Student: A tryptophan on a helix stands out in this site, among strands and loops. The target is a CHRD domain-containing protein from a Gemmatimonadaceae bacterium: MTPMRVTLPVIALLALAGCGGADGVTAPTRAQGERFSATLIGASVVPANASGSTGSISFQAASDSTLAFSLSVSNMSGITQAHLHTAAAGVNGATLVWLLPVNGTAAQPASVELSGVIAIGDVDPTWVRGTPRLAMDSVKTLLRAGRLYVDVHSSTFVNGEIRGQVAKLP

The starting nanobody is: EVQLQASGGGLVQAGGSLRLSCAASRSVNVLIYMGWYRQAPGKQRELVASINYDGSTNYPDSVKGRFAISRDNAENTVYLQMNSLKPEDTAVYYCNTRDIFGRDFWGQGTQVTVSS

Backbone model:
Amino acid sequence: MTPMRVTLPVIALLALAGCGGADGVTAPTRAQGERFSATLIGASVVPANASGSTGSISFQAASDSTLAFSLSVSNMSGITQAHLHTAAAGVNGATLVWLLPVNGTAAQPASVELSGVIAIGDVDPTWVRGTPRLAMDSVKTLLRAGRLYVDVHSSTFVNGEIRGQVAKLP
Amino acid sequence: EVQLQASGGGLVQAGGSLRLSCAASRSVNVLIYMGWYRQAPGKQRELVASINYDGSTNYPDSVKGRFAISRDNAENTVYLQMNSLKPEDTAVYYCNTRDIFGRDFWGQGTQVTVSS
Repeated sequence: MTPMRVTLPVIALLALAGCGGADGVTAPTRAQGERFSATLIGASVVPANASGSTGSISFQAASDSTLAFSLSVSNMSGITQAHLHTAAAGVNGATLVWLLPVNGTAAQPASVELSGVIAIGDVDPTWVRGTPRLAMDSVKTLLRAGRLYVDVHSSTFVNGEIRGQVAKLP
Repeated sequence: EVQLQASGGGLVQAGGSLRLSCAASRSVNVLIYMGWYRQAPGKQRELVASINYDGSTNYPDSVKGRFAISRDNAENTVYLQMNSLKPEDTAVYYCNTRDIFGRDFWGQGTQVTVSS
């Protein structure tokens, strides 16, 4: 007879009655960074293209004023630039942020085929294009609303090779 | 522009080990090449170890089997594990990187001294 394994679901956590922050006891909890992502494909470019390359990007709210990102591609050659744009899915929009080159201008094509991370960084208010520049809270509001997309350009696809609309992660 | 911070140098006895690290600035184009070079007083700078984007490595015979290079692509950091150190390994060690657009960057050196 094997002994029964007892797993106790342990504890309904006591709900705090911390209402009425009149006590000043509510220290700000460290904010969990909101996370966002997109999958980038040629079919999502406007107009669509037949590129077999793919990509992905993740964002994380790193602080009130910064947004961390990591941009990856699969089997992509001649990369020149990547951007975050303002528009709904299926619509082309203005460049909001240059992700590659980091906070820069168009570059010469990358000399090799790449698979993996091609750019990482912490977007801050100085990266945001526009006059006046949007505050990072506004950029995050647009991310939550699904109003931003990322694309990657190449020498073969000068107007964009792969694209994806950014969605908030659970 | 890539800024490189090398660390981990120091004084160690012969036969000992050190681990060097070189961190690229957080907001940077990804690096396709990372390498370690060294220069002793009165000598030319020489390659010690290199690692490509695909993880392939290269070592000169003088350090092969004793030194190991590795990289963390998510942190844009390269490491050099140096084992079985000899007095002739004494030098200033420099990291070098190349970005996806072919631009080269150099870090400030870190001193490694191996006493007998």

How do they meet?

Tutor: Every structure and change in binding here is computed from modelled interfaces, not measured. That tryptophan is target W127. In the binder's CDR1 loop, S27 rests against it and hydrogen-bonds to the backbone of target D122. Binder V28 and V30 pair backbone to backbone with target I120 and I118, while N29 bonds to the backbone of target V102. Y53 in CDR2 meets target L114, and I100 and F101 in CDR3 cover target L100.

Student: What does F101→L do in the binder?

Tutor: Predicted binding is far weaker, so the start remains the working design. The ring lies against target L100, P101 and A107; with leucine, the model finds no reliable placement. The smaller side chain may cover that patch too poorly.

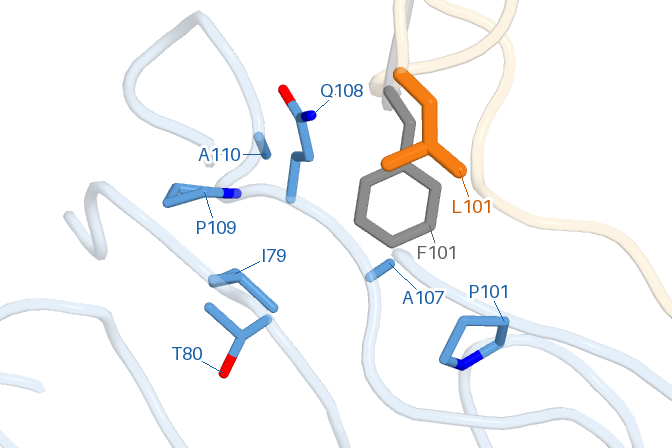
F101→L near target P101 and A107, with the old side chain gray, the new one orange and target residues blue. Only one of the repeated predictions is pictured each time, with dashes for its possible hydrogen bonds; some don't hold up in repeat predictions, and the text doesn't count them.

Student: And R26→K, V28→P and Y53→H together?

Tutor: They come out far behind in the prediction, with no settled pose. Proline lacks the backbone NH that V28 may need for pairing with target I120. But Y53, which bonds to the backbone of target S115 and V117, changes too, so the cause is uncertain.

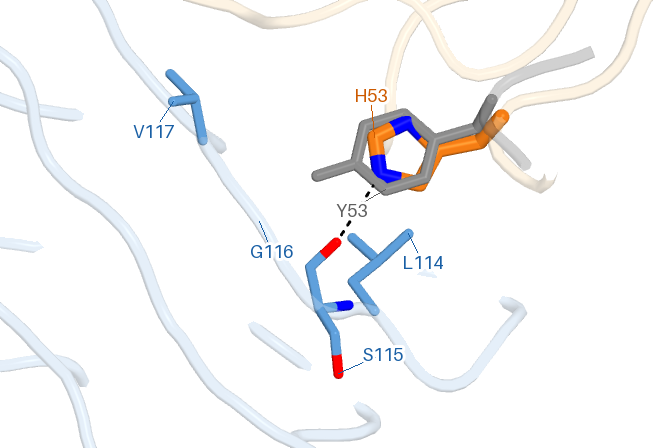
Y53→H beside target L114, S115 and V117.

Student: What about V30→L, Y53→F, I100→L and G102→N?

Tutor: This variant is predicted to bind better and becomes the working design. L30 keeps the backbone bond to target I118 and reaches target L8. F53 gives up tyrosine's hydrogen bonds and also meets L8. Binder L100 only grazes the target, and N102 has no lasting contact. Hydrophobic packing may compensate for the lost bonds, though no swap is isolated.

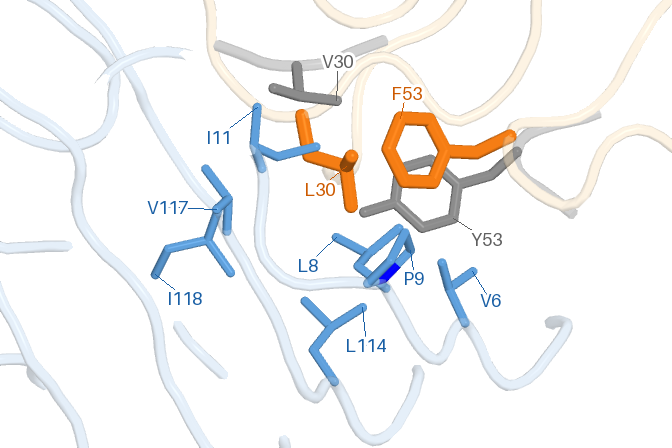
V30→L and Y53→F with target L8, L114 and I118.

Student: How do V28→W, I32→L and F53→I fare?

Tutor: By the model, the nanobody is far less likely to bind, and its position is unresolved. V28 sits against target I120, where tryptophan may be too bulky. Changing F53's contact with target L8, or I32's faint one with target V6, could also matter.

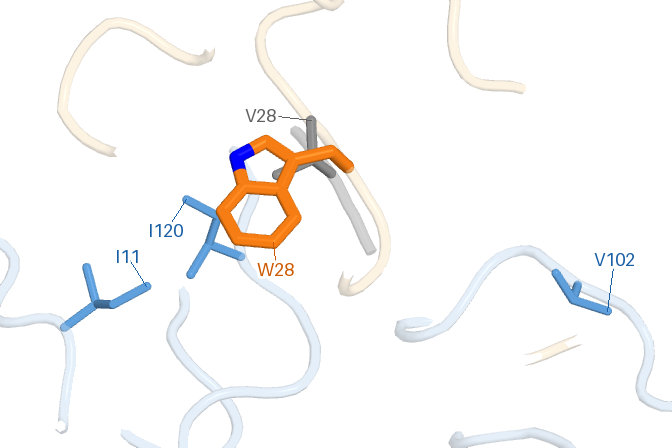
V28→W near target V102 and I120.

Student: Suppose the swaps are N52→F, D54→S, L100→M and F101→W.

Tutor: Predicted binding is much weaker, with no dependable pose. Binder N52 and D54 have no steady contacts to lose, so one suspect is the larger ring at 101, which may not fit against target L100 and P101.

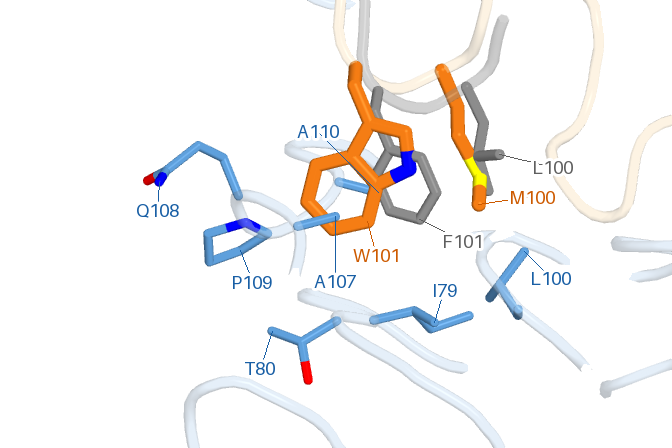
F101→W and L100→M near target L100, A107 and Q108.

Student: What happens with S27→R, F53→L and L100→D?

Tutor: That trial is predicted to bind far worse, and no clear complex emerges. Arginine may crowd the space S27 occupies by target G121 and W127, while aspartate would bring a charge near target leucines.

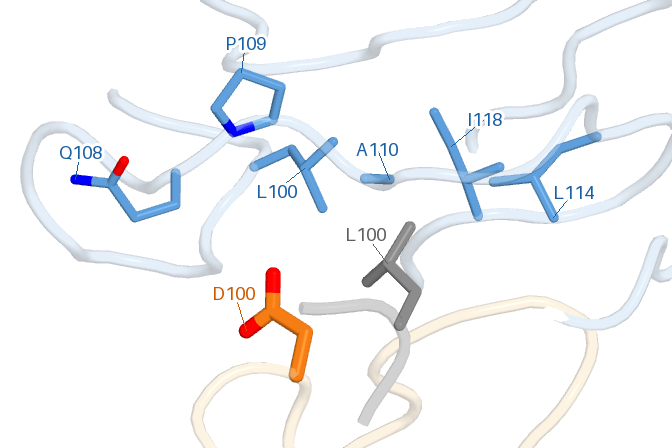
Binder L100→D near target L100, L114 and I118.

Student: And R26→D, L100→Y and R103→N?

Tutor: These fall far behind in the prediction, leaving the new contacts unknown. In the working design, R26 forms a salt bridge with target D122. Aspartate could turn that attraction into repulsion, though the CDR3 swaps may contribute.

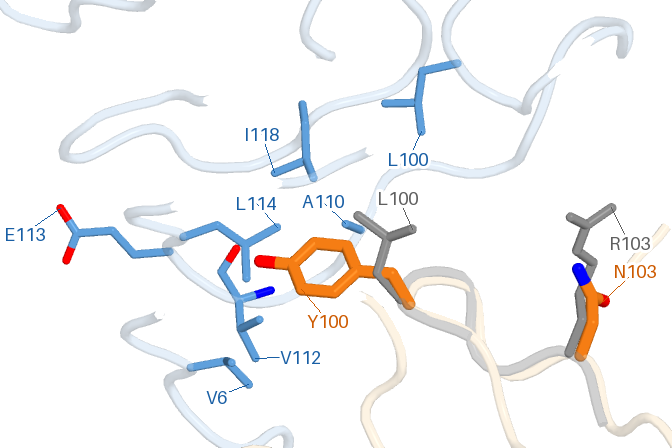
Binder L100→Y and R103→N with target L100, A110 and L114.

Student: How about S27→R, V28→W and F101→M?

Tutor: Binding is much less likely, by the model, which cannot place this variant with confidence. Added bulk beside target W127 and I120 may disrupt CDR1, and methionine removes the ring lying on target P101.

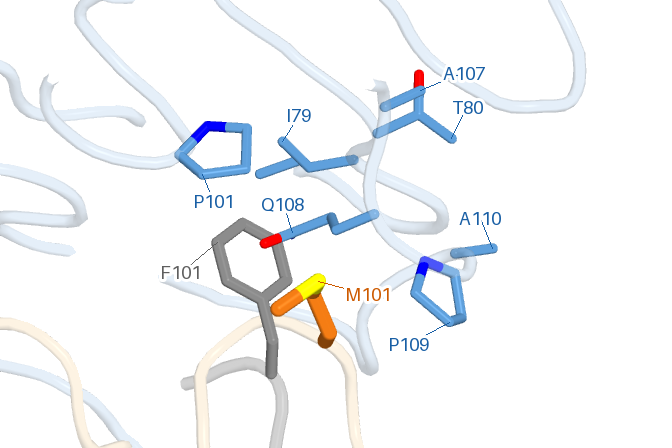
F101→M near target P101, A107 and Q108.

Student: What does R103→Y do alone?

Tutor: Predicted binding is stronger, and the swap joins the working design. Arginine only brushes target P101, whereas tyrosine hydrogen-bonds to target Q108. Binder L100 now settles against target L100, and F101 against Q108, suggesting that the new bond helps seat CDR3.

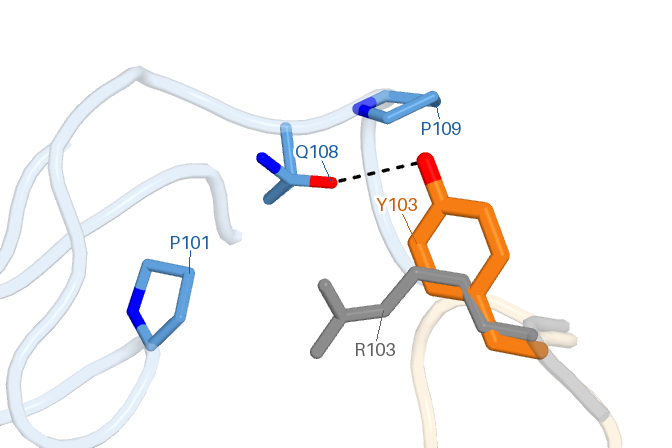
R103→Y with target P101, Q108 and P109.

Student: And V28→F alone?

Tutor: It is predicted to bind far worse, so valine stays. Phenylalanine keeps both the backbone bond and the packing with target I120, but contacts elsewhere rearrange. Binder L30, L100 and F101 lose their packing with target L114, L100 and Q108 respectively, while CDR3 picks up target A107 and A110. The extra bulk may unsettle the wider fit.

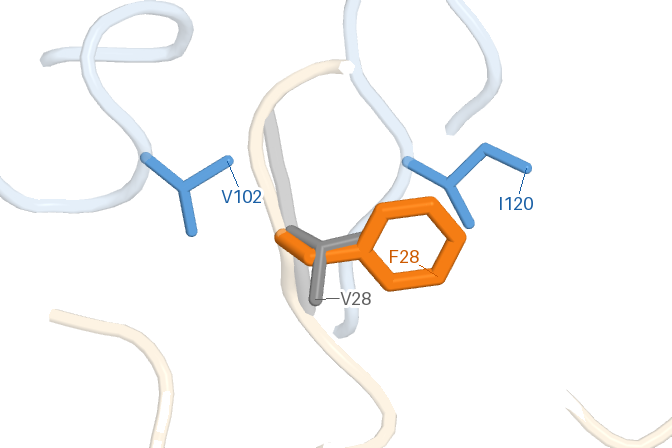
V28→F beside target V102 and I120.

Student: What comes of S27→Y, N29→Y and Y103→I?

Tutor: The trio comes out far behind in the prediction, without a trustworthy pose. Isoleucine cannot make Y103's bond to target Q108, and the tyrosines may be too large where S27 and N29 bond to the target's backbone.

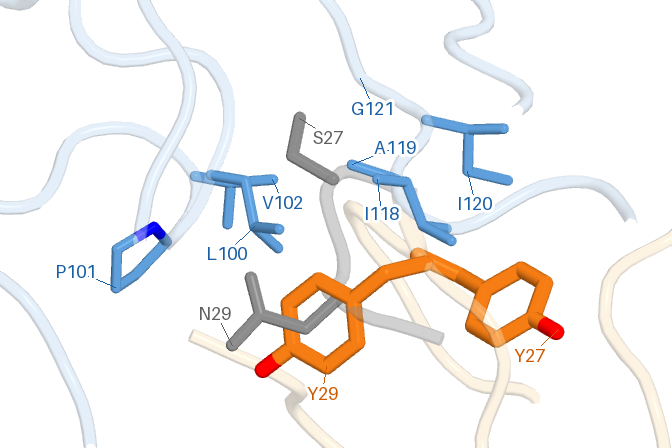
N29→Y and S27→Y near target P101, V102 and G121.

Student: Take M34→A, N52→S, L100→I and N102→R.

Tutor: Predicted binding is far weaker, and the placement is uncertain. Of the replaced residues, only binder L100 has steady contacts, with target L100 and L114. Isoleucine may fit them differently, but the contacts don't explain so large a drop.

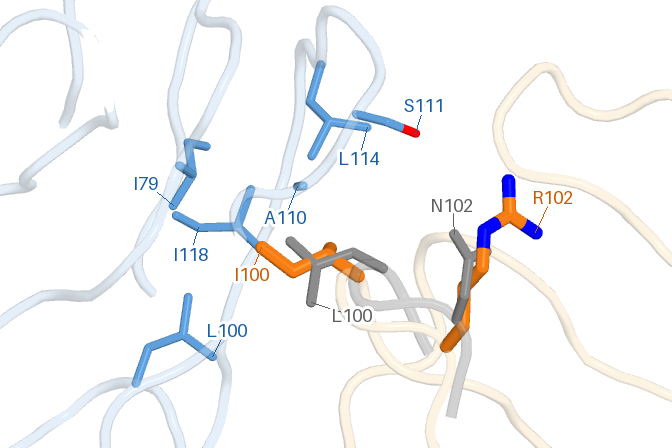
Binder L100→I and N102→R near target L100, A110 and L114.

Student: What if M34→A and L100→I come with Y103→K?

Tutor: That variant is predicted to bind worse, and its pose shifts. Isoleucine still meets target L100 and L114, but lysine loses the bond to target Q108. That loss may matter, as may shrinking M34, usually part of a nanobody's core.

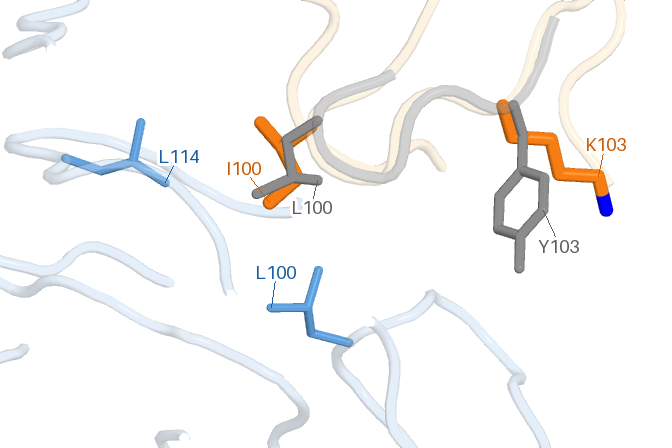
Binder L100→I and Y103→K with target L100 and L114.

Student: And R26→S, N29→Q and L100→V?

Tutor: The model makes this one far less likely to bind and gives it no firm orientation. Serine cannot keep the salt bridge to target D122, glutamine may overreach the backbone of target V102, and valine may fall short of the target's leucines.

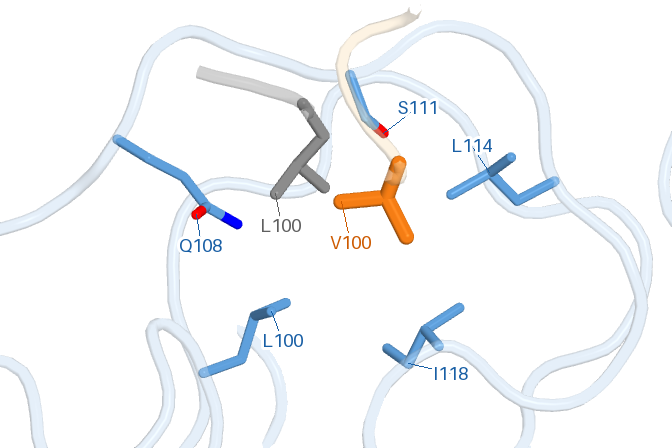
Binder L100→V near target L100, L114 and I118.

Student: What about Y33→S, N52→S and D104→E?

Tutor: They come out ahead in the prediction and enter the working design. None of these positions steadily touches the target before or after, so the contacts don't explain the gain.

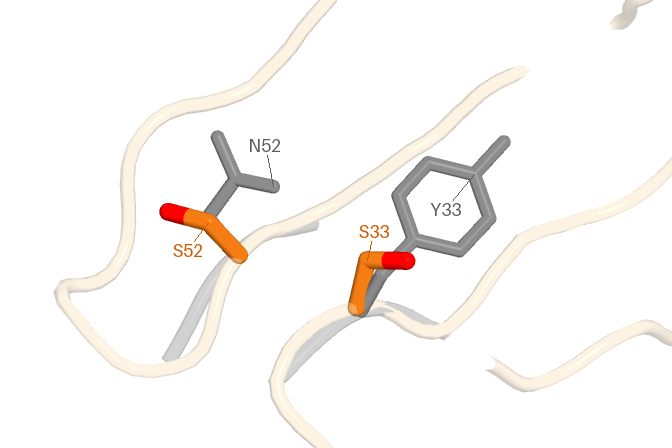
Y33→S and N52→S, with no target residue close enough to draw.

Student: Which design is best overall?

Tutor: This working design, predicted to bind far better than the start. It carries V30→L, Y33→S, N52→S, Y53→F, I100→L, G102→N, R103→Y and D104→E: EVQLQASGGGLVQAGGSLRLSCAASRSVNLLISMGWYRQAPGKQRELVASISFDGSTNYPDSVKGRFAISRDNAENTVYLQMNSLKPEDTAVYYCNTRDLFNYEFWGQGTQVTVSS

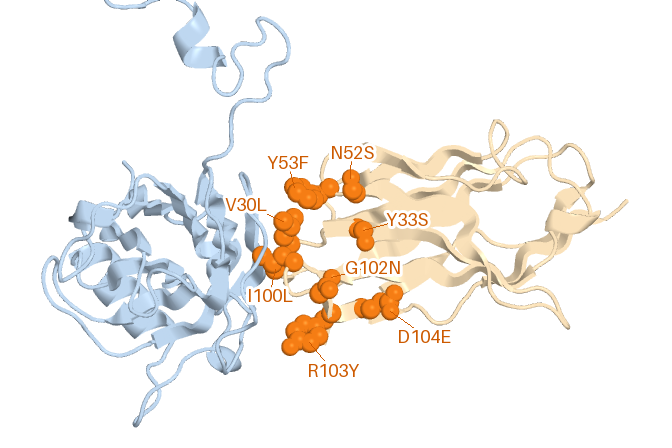
The final complex, with the target pale blue, the binder pale orange and side chains that differ from the start as orange spheres.

Student: So what does this target want from a binder?

Tutor: The predictions favor a CDR1 that pairs with the strand at target I118 and I120, using leucine at 30 and a compact valine at 28. They retain a positive R26 opposite target D122, and small polar S27 and N29 for bonds to the target's backbone. Hydrophobic binder F53, L100 and F101 cover the patch around target L100 and L114, while Y103 hydrogen-bonds to target Q108.

Single swaps give the clearest advice: the predictions favor tyrosine over arginine at 103, and disfavor enlarging V28 to phenylalanine or trading F101's ring for leucine. Less certainly, since those swaps come in groups, they argue against bulk at binder 27 and 29, proline at 28, and negative charge at 26 or 100.